# Side-chain swaps in a minibinder against a Roseobacteraceae type III secretion system chaperone

Target chaperone: MTFNDTLTMLIRAFDLTQAEALDSGEMVYSFGGDQPFGAMAFPNDTLRLHVPLAVEASEELALSRLLEANCLGVETGSARIAQNPDGAGLAMIDFIVLDGLDVDQLQLRIIDLLLYADFWDTQGAEILWQGAPVMPDFSDMTTIRV

Starting binder: MREHRFLIEETEDRRRYYKVREEDGRLFVREIIEYADGSVEEREYEVQSKSLREAVLELVDLELERLR

Co-folded model of the target and the binder:
Amino acid sequence: MTFNDTLTMLIRAFDLTQAEALDSGEMVYSFGGDQPFGAMAFPNDTLRLHVPLAVEASEELALSRLLEANCLGVETGSARIAQNPDGAGLAMIDFIVLDGLDVDQLQLRIIDLLLYADFWDTQGAEILWQGAPVMPDFSDMTTIRV
Amino acid sequence: MREHRFLIEETEDRRRYYKVREEDGRLFVREIIEYADGSVEEREYEVQSKSLREAVLELVDLELERLR
């Protein structure tokens, strides 16, 4: 499956009618009119996905927590959270090798990424500043540590 | 029996998949991570984006067609 075939499938499967091309060669799509994500071809039949995040981290403690969140893949799935260059905030990044994927698997991988981005946009500040688990259990006040 | 599993990742270290449930118009995705040592982690997330809810439900319909 080629990159162009993959983009064609994504446009049809997700109804991505509001795509914009950036100077970098990245195509930016508006998922449902409210969730942008970018797609760019990388070598070896690889699709890079880039989802901007609303959560912010610039202080040392928040950046350290972010590195921990990336380390074990429990809080970021198959992706990672990174700081965009030039102070443009945070984004979630994934690289998907297209060789051997069918359309349903690719769609599932993209939905996985978007679910994680939606989670971080709603609960990311709590994770970065309070060190709380993603779903804290307040019936056991001894289980939450930073 | 009728829970739909969406295998996201399978490596030597772990298997990661989703189960989806709908309750009173709310959509929940339960992520399950099974590690090679037999330990399991689970968490459930309510999908906030309306468009993402619609995409997840469409994915369930497509997966049902594949598994028949």

All structures and binding effects described here come from prediction rather than measurement.

## Round 1: Y45W

Y45W improves predicted affinity over the starting binder, and the variant becomes the template, the best design so far and the basis for further swaps. On strand 4, tyrosine lies against target D118 and F119 and hydrogen-bonds to their backbone. Tryptophan gives up those backbone bonds but keeps a bond to the D118 side chain and covers target L115 as well as F119. Its broader ring probably suits this hydrophobic patch, although binder R14 loses its bonds to target G73 and G77.

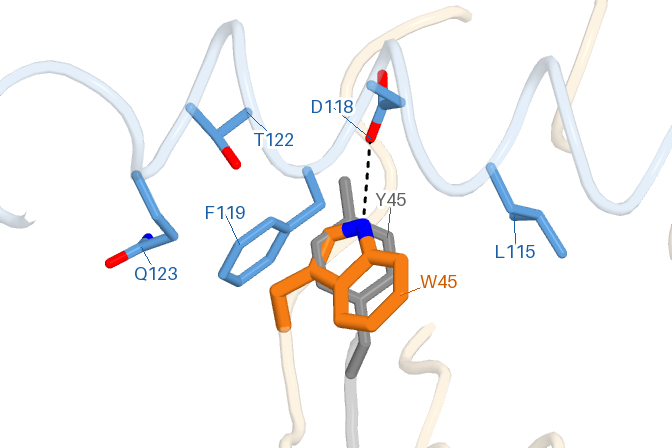
Y45W beside target L115, D118 and F119, with the old side chain in gray, the new one in orange and target residues in blue. The close-ups each come from a single predicted structure, whose polar contacts are dashed; some don't hold up in repeat predictions, and the text doesn't count them.

## Round 2: Y18L, Q48N and E58A

In the Y18L, Q48N and E58A variant, predicted recognition of the target is better, and all three swaps enter the template. Leucine on strand 2 drops the tyrosine's hydrogen bond to target D112 but stays against target L115, a natural nonpolar partner. Loop residue N48 keeps the glutamine's contacts with target D118 and T122, while A58 loses only a glancing touch on target A13. No swap can be credited separately.

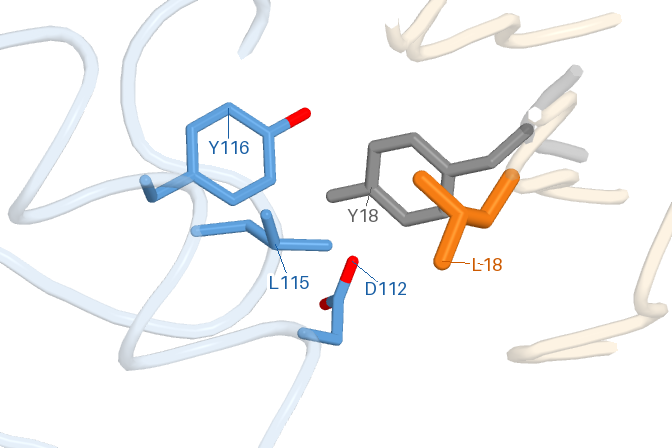
Y18L with target D112, L115 and Y116.

## Round 3: S51P

Were the binder to take on S51P, the expected result would be an improvement in binding, so the proline is carried forward. Serine, early in the binder's helix, hydrogen-bonds to target G32 and D34. Proline forfeits both bonds while remaining against target F31 and G32, and binder N48 loses its contacts. The ring may stiffen the start of the helix and offer the target's phenylalanine a more suitable nonpolar surface.

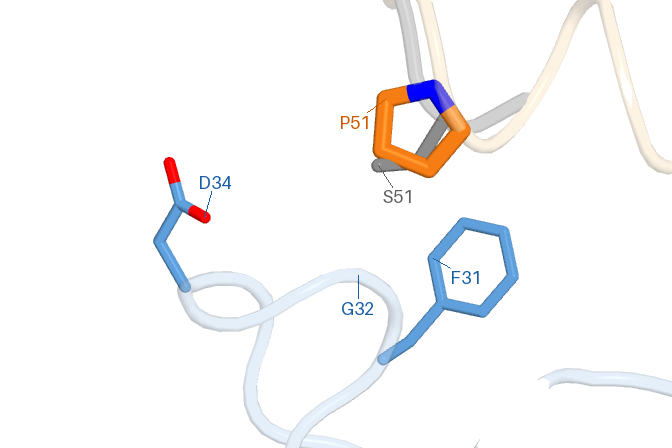
S51P with target F31, G32 and D34.

## Round 4: E31S

In the E31S variant, the binder's modelled hold on the target is essentially unchanged, and the template stays. The strand 3 glutamate sits close to the like charge of target D112. Serine removes that pairing and hydrogen-bonds to target Y116 and the V74 backbone. However, binder L18 leaves target L115 and binder W45 loses its bond to target D118, which may cancel the benefit.

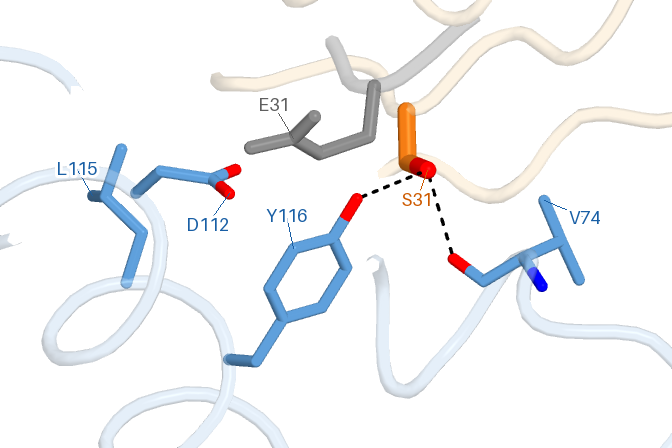
E31S with target V74, D112, L115 and Y116.

## Round 5: L7E, K19E, Y35F and L59Y

Together, L7E, K19E, Y35F and L59Y raise predicted affinity, and all four join the template. On the helix, Y59 retains the leucine's contacts with target Q107, L108 and I111 and adds a hydrogen bond to the target's D104 backbone. On strand 3, F35 settles against target L72 and V74, which the tyrosine only grazed. Binder positions 7 and 19 contribute little or no contact. The aromatic swaps are the likelier contributors, but neither is tested alone.

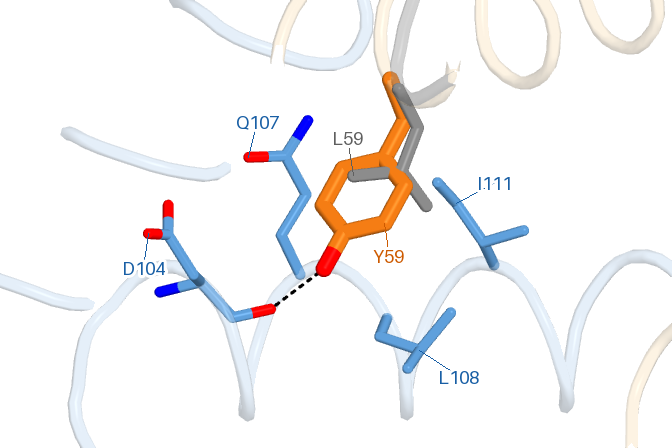
L59Y with target D104, Q107, L108 and I111.

## Round 6: E31D, E46F, P51S and V56L

With E31D, E46F, P51S and V56L, computed recognition of the target is far poorer, and the template is kept. In the binder, D31 preserves the like-charge pairing with target D112, and F46 only skims the surface. S51 trades contact with target G32 for a bond to target D34, and L56 reaches target I111 as well as L115. Several contacts with the target's L72–V74 loop disappear. Removing the proline probably costs something, given round 3, but may not explain the whole loss.

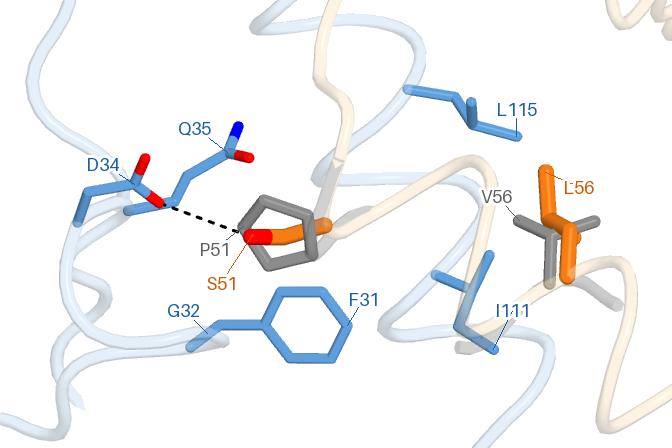
P51S and V56L with target F31, G32, D34, I111 and L115.

## Round 7: I8M, E31S, E41V and R43M

Adopting I8M, E31S, E41V and R43M would leave predicted binding about the same, so none is retained. Binder M8 and V41 reproduce their predecessors' contacts, and S31 bonds as in round 4. On strand 4, M43 still lies along target V74, E75 and F119, but loses the arginine's salt bridge to E75 and its reach to target I144. Either the bridge is dispensable or the other swaps compensate.

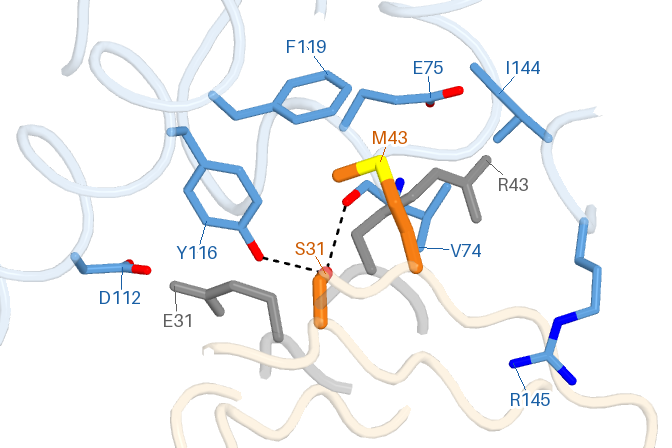
R43M and E31S with target V74, E75, Y116, F119 and I144.

## Round 8: I8H, E41M, V47R and P51M

In the I8H, E41M, V47R and P51M variant, the binder's predicted hold is far weaker, and the template stands. The variant cannot be placed reliably on the target, so its contacts are unknown. The swaps put a polar ring where isoleucine meets target L108, add a charge near target L115 and remove the proline beside target F31. Any of these could contribute.

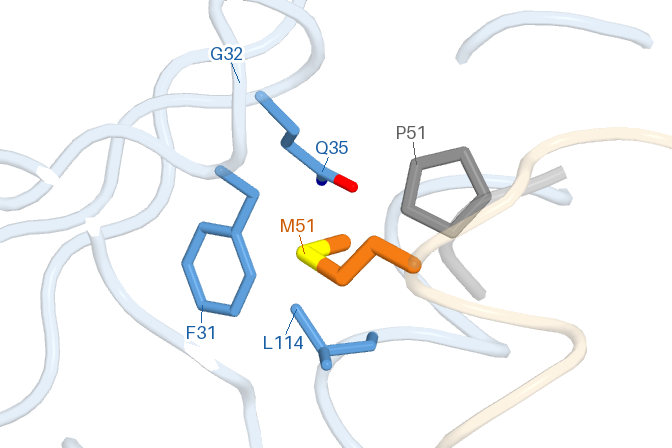
P51M with target F31, G32, Q35 and L114.

## Round 9: A55L

A55L leaves modelled affinity close to that of the template and is not adopted. The helix alanine already touches target F14 and F31. Leucine extends to target I111 too, while binder Y59 loses touch with target Q107. The site appears to accept a larger hydrophobic side chain without rewarding it.

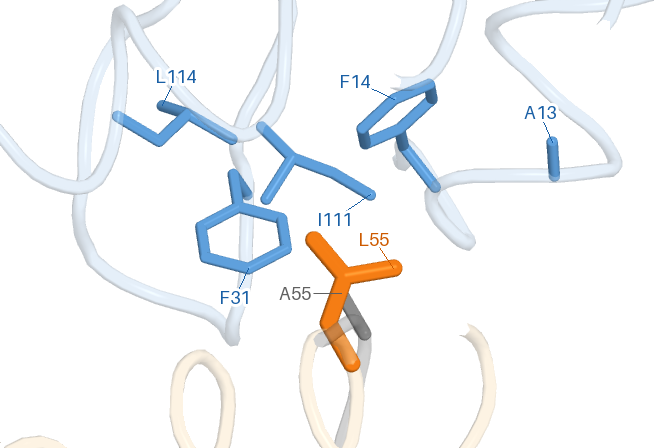
A55L with target F14, F31 and I111.

## Round 10: V29A, E31S, R43M and V56S

In the V29A, E31S, R43M and V56S variant, recognition is predicted to be far poorer, and the swaps are discarded. No trustworthy binding arrangement emerges. Because E31S and R43M are tolerated in round 7, suspicion falls on the two binder valines, both of which contact target L115 in the template. Shrinking one and making the other polar may leave that leucine poorly covered.

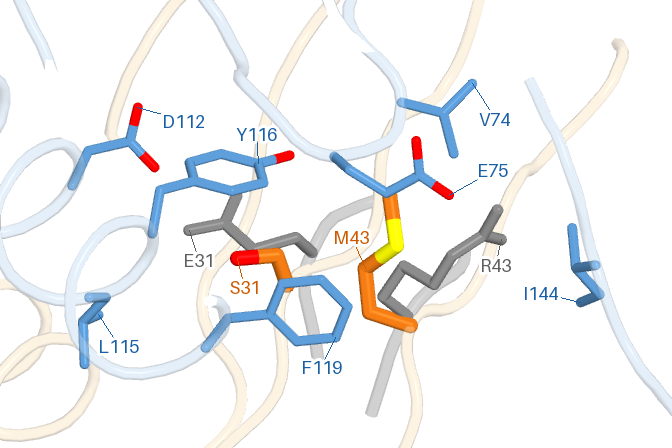
R43M and E31S, laid onto the template's pose, with target V74, E75, Y116 and F119.

## Round 11: E31L, S49T, L52A and Y59M

Were the binder to take on E31L, S49T, L52A and Y59M, a large loss of binding would be expected, so the template stays. Binder L31 sheds the like-charge pairing and T49 gains hydrogen bonds to target D118. Yet A52 no longer reaches target F31, L114 or L115, and M59 loses target D104 and Q107. The thinner helix face plausibly outweighs the gains.

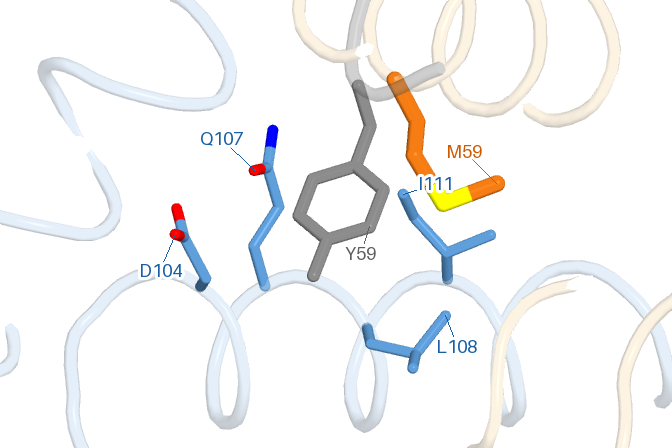
Y59M with target D104, Q107, L108 and I111.

## Round 12: L52T

With L52T alone, the binder's computed hold is far weaker, and the template keeps its leucine. That helix residue spans target F31, L114, L115 and D118, whereas threonine reaches only L114. A short, polar side chain apparently cannot fill this largely hydrophobic site, which also supports a role for L52A in round 11.

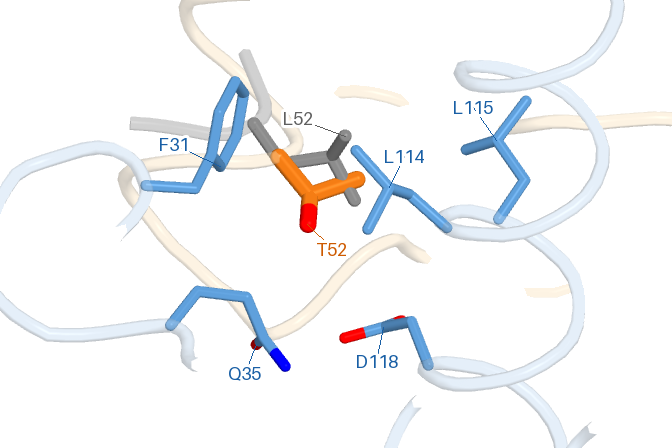
L52T with target F31, L114, L115 and D118.

## Round 13: V47S

V47S lowers predicted affinity and is not carried forward. The loop valine only brushes target L115 and D118. Serine hydrogen-bonds to D118, but the binder shifts, separating its I8 from target L108 and breaking the bonds from its R14 to target L72 and G77. The valine may help position the binder despite its light contact.

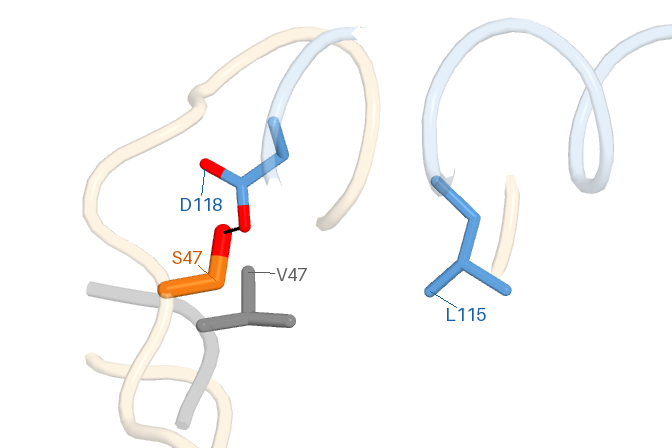
V47S with target L115 and D118.

## Round 14: L27V

In the L27V variant, modelled recognition is essentially intact, and the template is unchanged. Neither side chain at this strand 3 position makes lasting contact with the target. Binder V47 and N48 gain contacts, with no clear benefit.

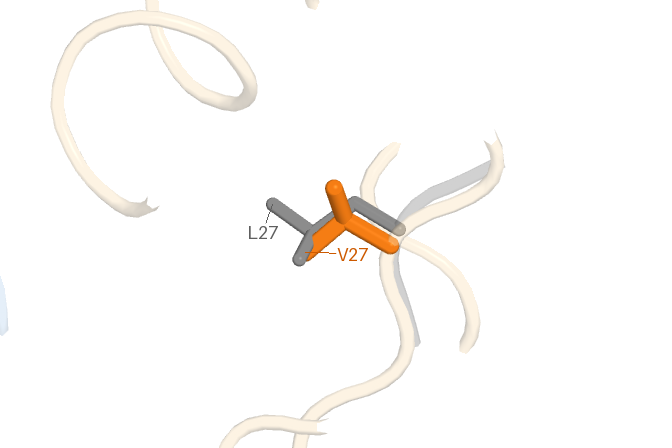
L27V, with no target residue close enough to be drawn.

## Round 15: L18P, V29A, E42D and L52F

Taking on L18P, V29A, E42D and L52F would bring a large predicted loss of binding, and none is kept. Binder P18 nearly loses target L115, A29 still meets it, and D42 sits clear of the target. F52 leaves L115 while reaching target Q35, V51 and A117. Proline may distort strand 2 and phenylalanine may fit less well than leucine, but their effects cannot be separated.

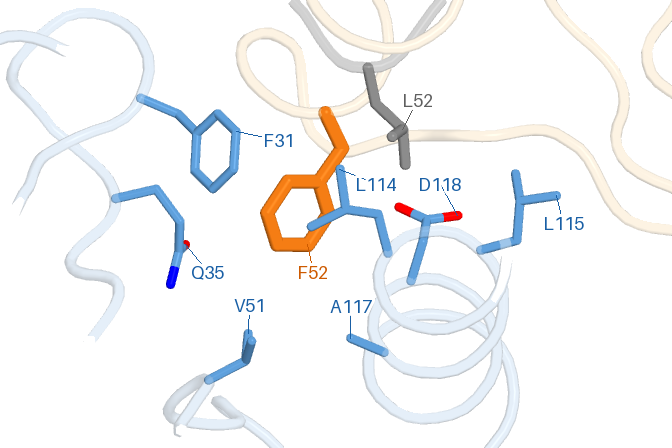
L52F with target F31, Q35, V51, L114, L115 and A117.

## Round 16: E3Q, E31S and A55L

In the E3Q, E31S and A55L variant, the binder's expected hold is about the same, so the template remains. Binder position 3 stays off the interface, S31 again bonds to target V74 and Y116, and L55 again reaches target I111. These two individually neutral swaps show no advantage in combination.

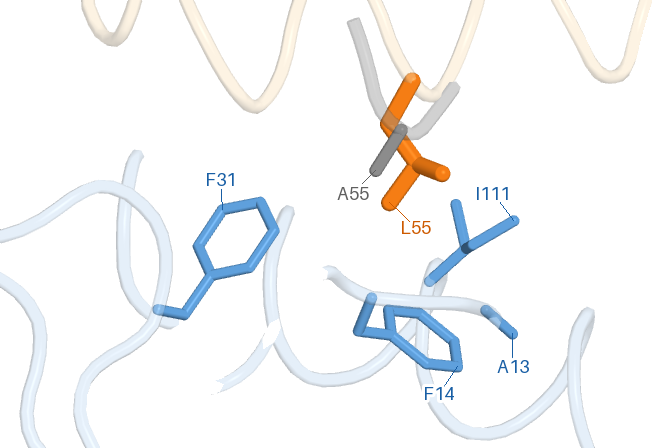
A55L with target A13, F14, F31 and I111.

## Round 17: R16Q, E42A, A55G and V56I

R16Q, E42A, A55G and V56I sharply diminish predicted affinity and are set aside. On strand 2, Q16 replaces a salt bridge to target D112 with a hydrogen bond and loses target G77. Binder A42 gives up only a marginal contact. G55 largely withdraws from target F14 and F31, although I56 gains F31 and I111. The lost charge pair and a helix-loosening glycine are both plausible causes.

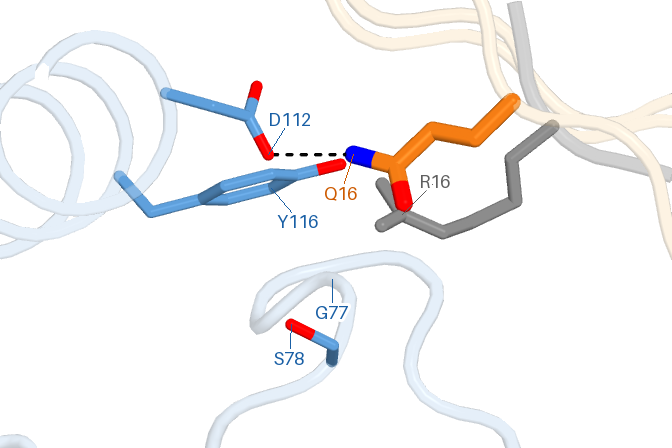
R16Q with target G77, S78, D112 and Y116.

## What the target wants from a binder

The best design is the round 5 template, carrying L7E, Y18L, K19E, Y35F, Y45W, Q48N, S51P, E58A and L59Y. It is predicted to bind far better than the starting binder, with a confidently modelled interface.

Final binder: MREHRFEIEETEDRRRYLEVREEDGRLFVREIIEFADGSVEEREWEVNSKPLREAVLAYVDLELERLR

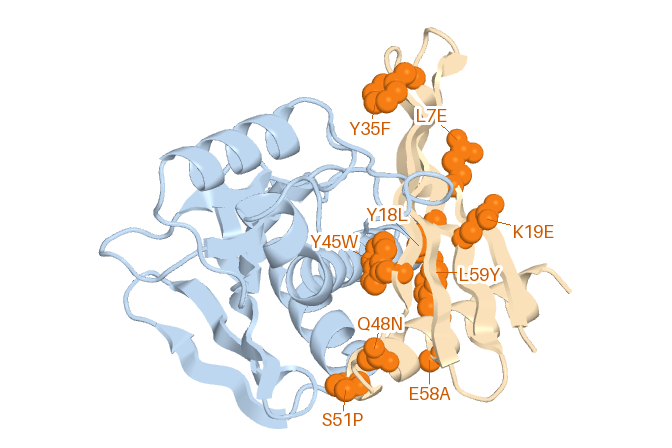
The final complex, with the target in pale blue, the binder in pale orange and side chains that differ from the start as orange spheres.

The predictions favor close hydrophobic coverage of target L115 and its surroundings. Single swaps support tryptophan at binder position 45, proline at 51, leucine at 52 and valine at 47. Binder L18, V29 and V56 complete the cover over L115, and position 55 accepts alanine or leucine beside target F14 and F31.

With less direct evidence, the predictions favor binder F6, I8 and Y59 around target L108, F35 against target L72 and V74, and R16 opposite target D112. Binder position 31 tolerates glutamate or serine, and position 43 accepts methionine in at least one combination.

They disfavor small polar residues at binder positions 47 and 52, and tentatively warn against proline at 18, glycine at 55 and shrinking both valines at 29 and 56. An added hydrogen bond is no assurance of stronger predicted binding, especially when nonpolar contacts are lost along the way.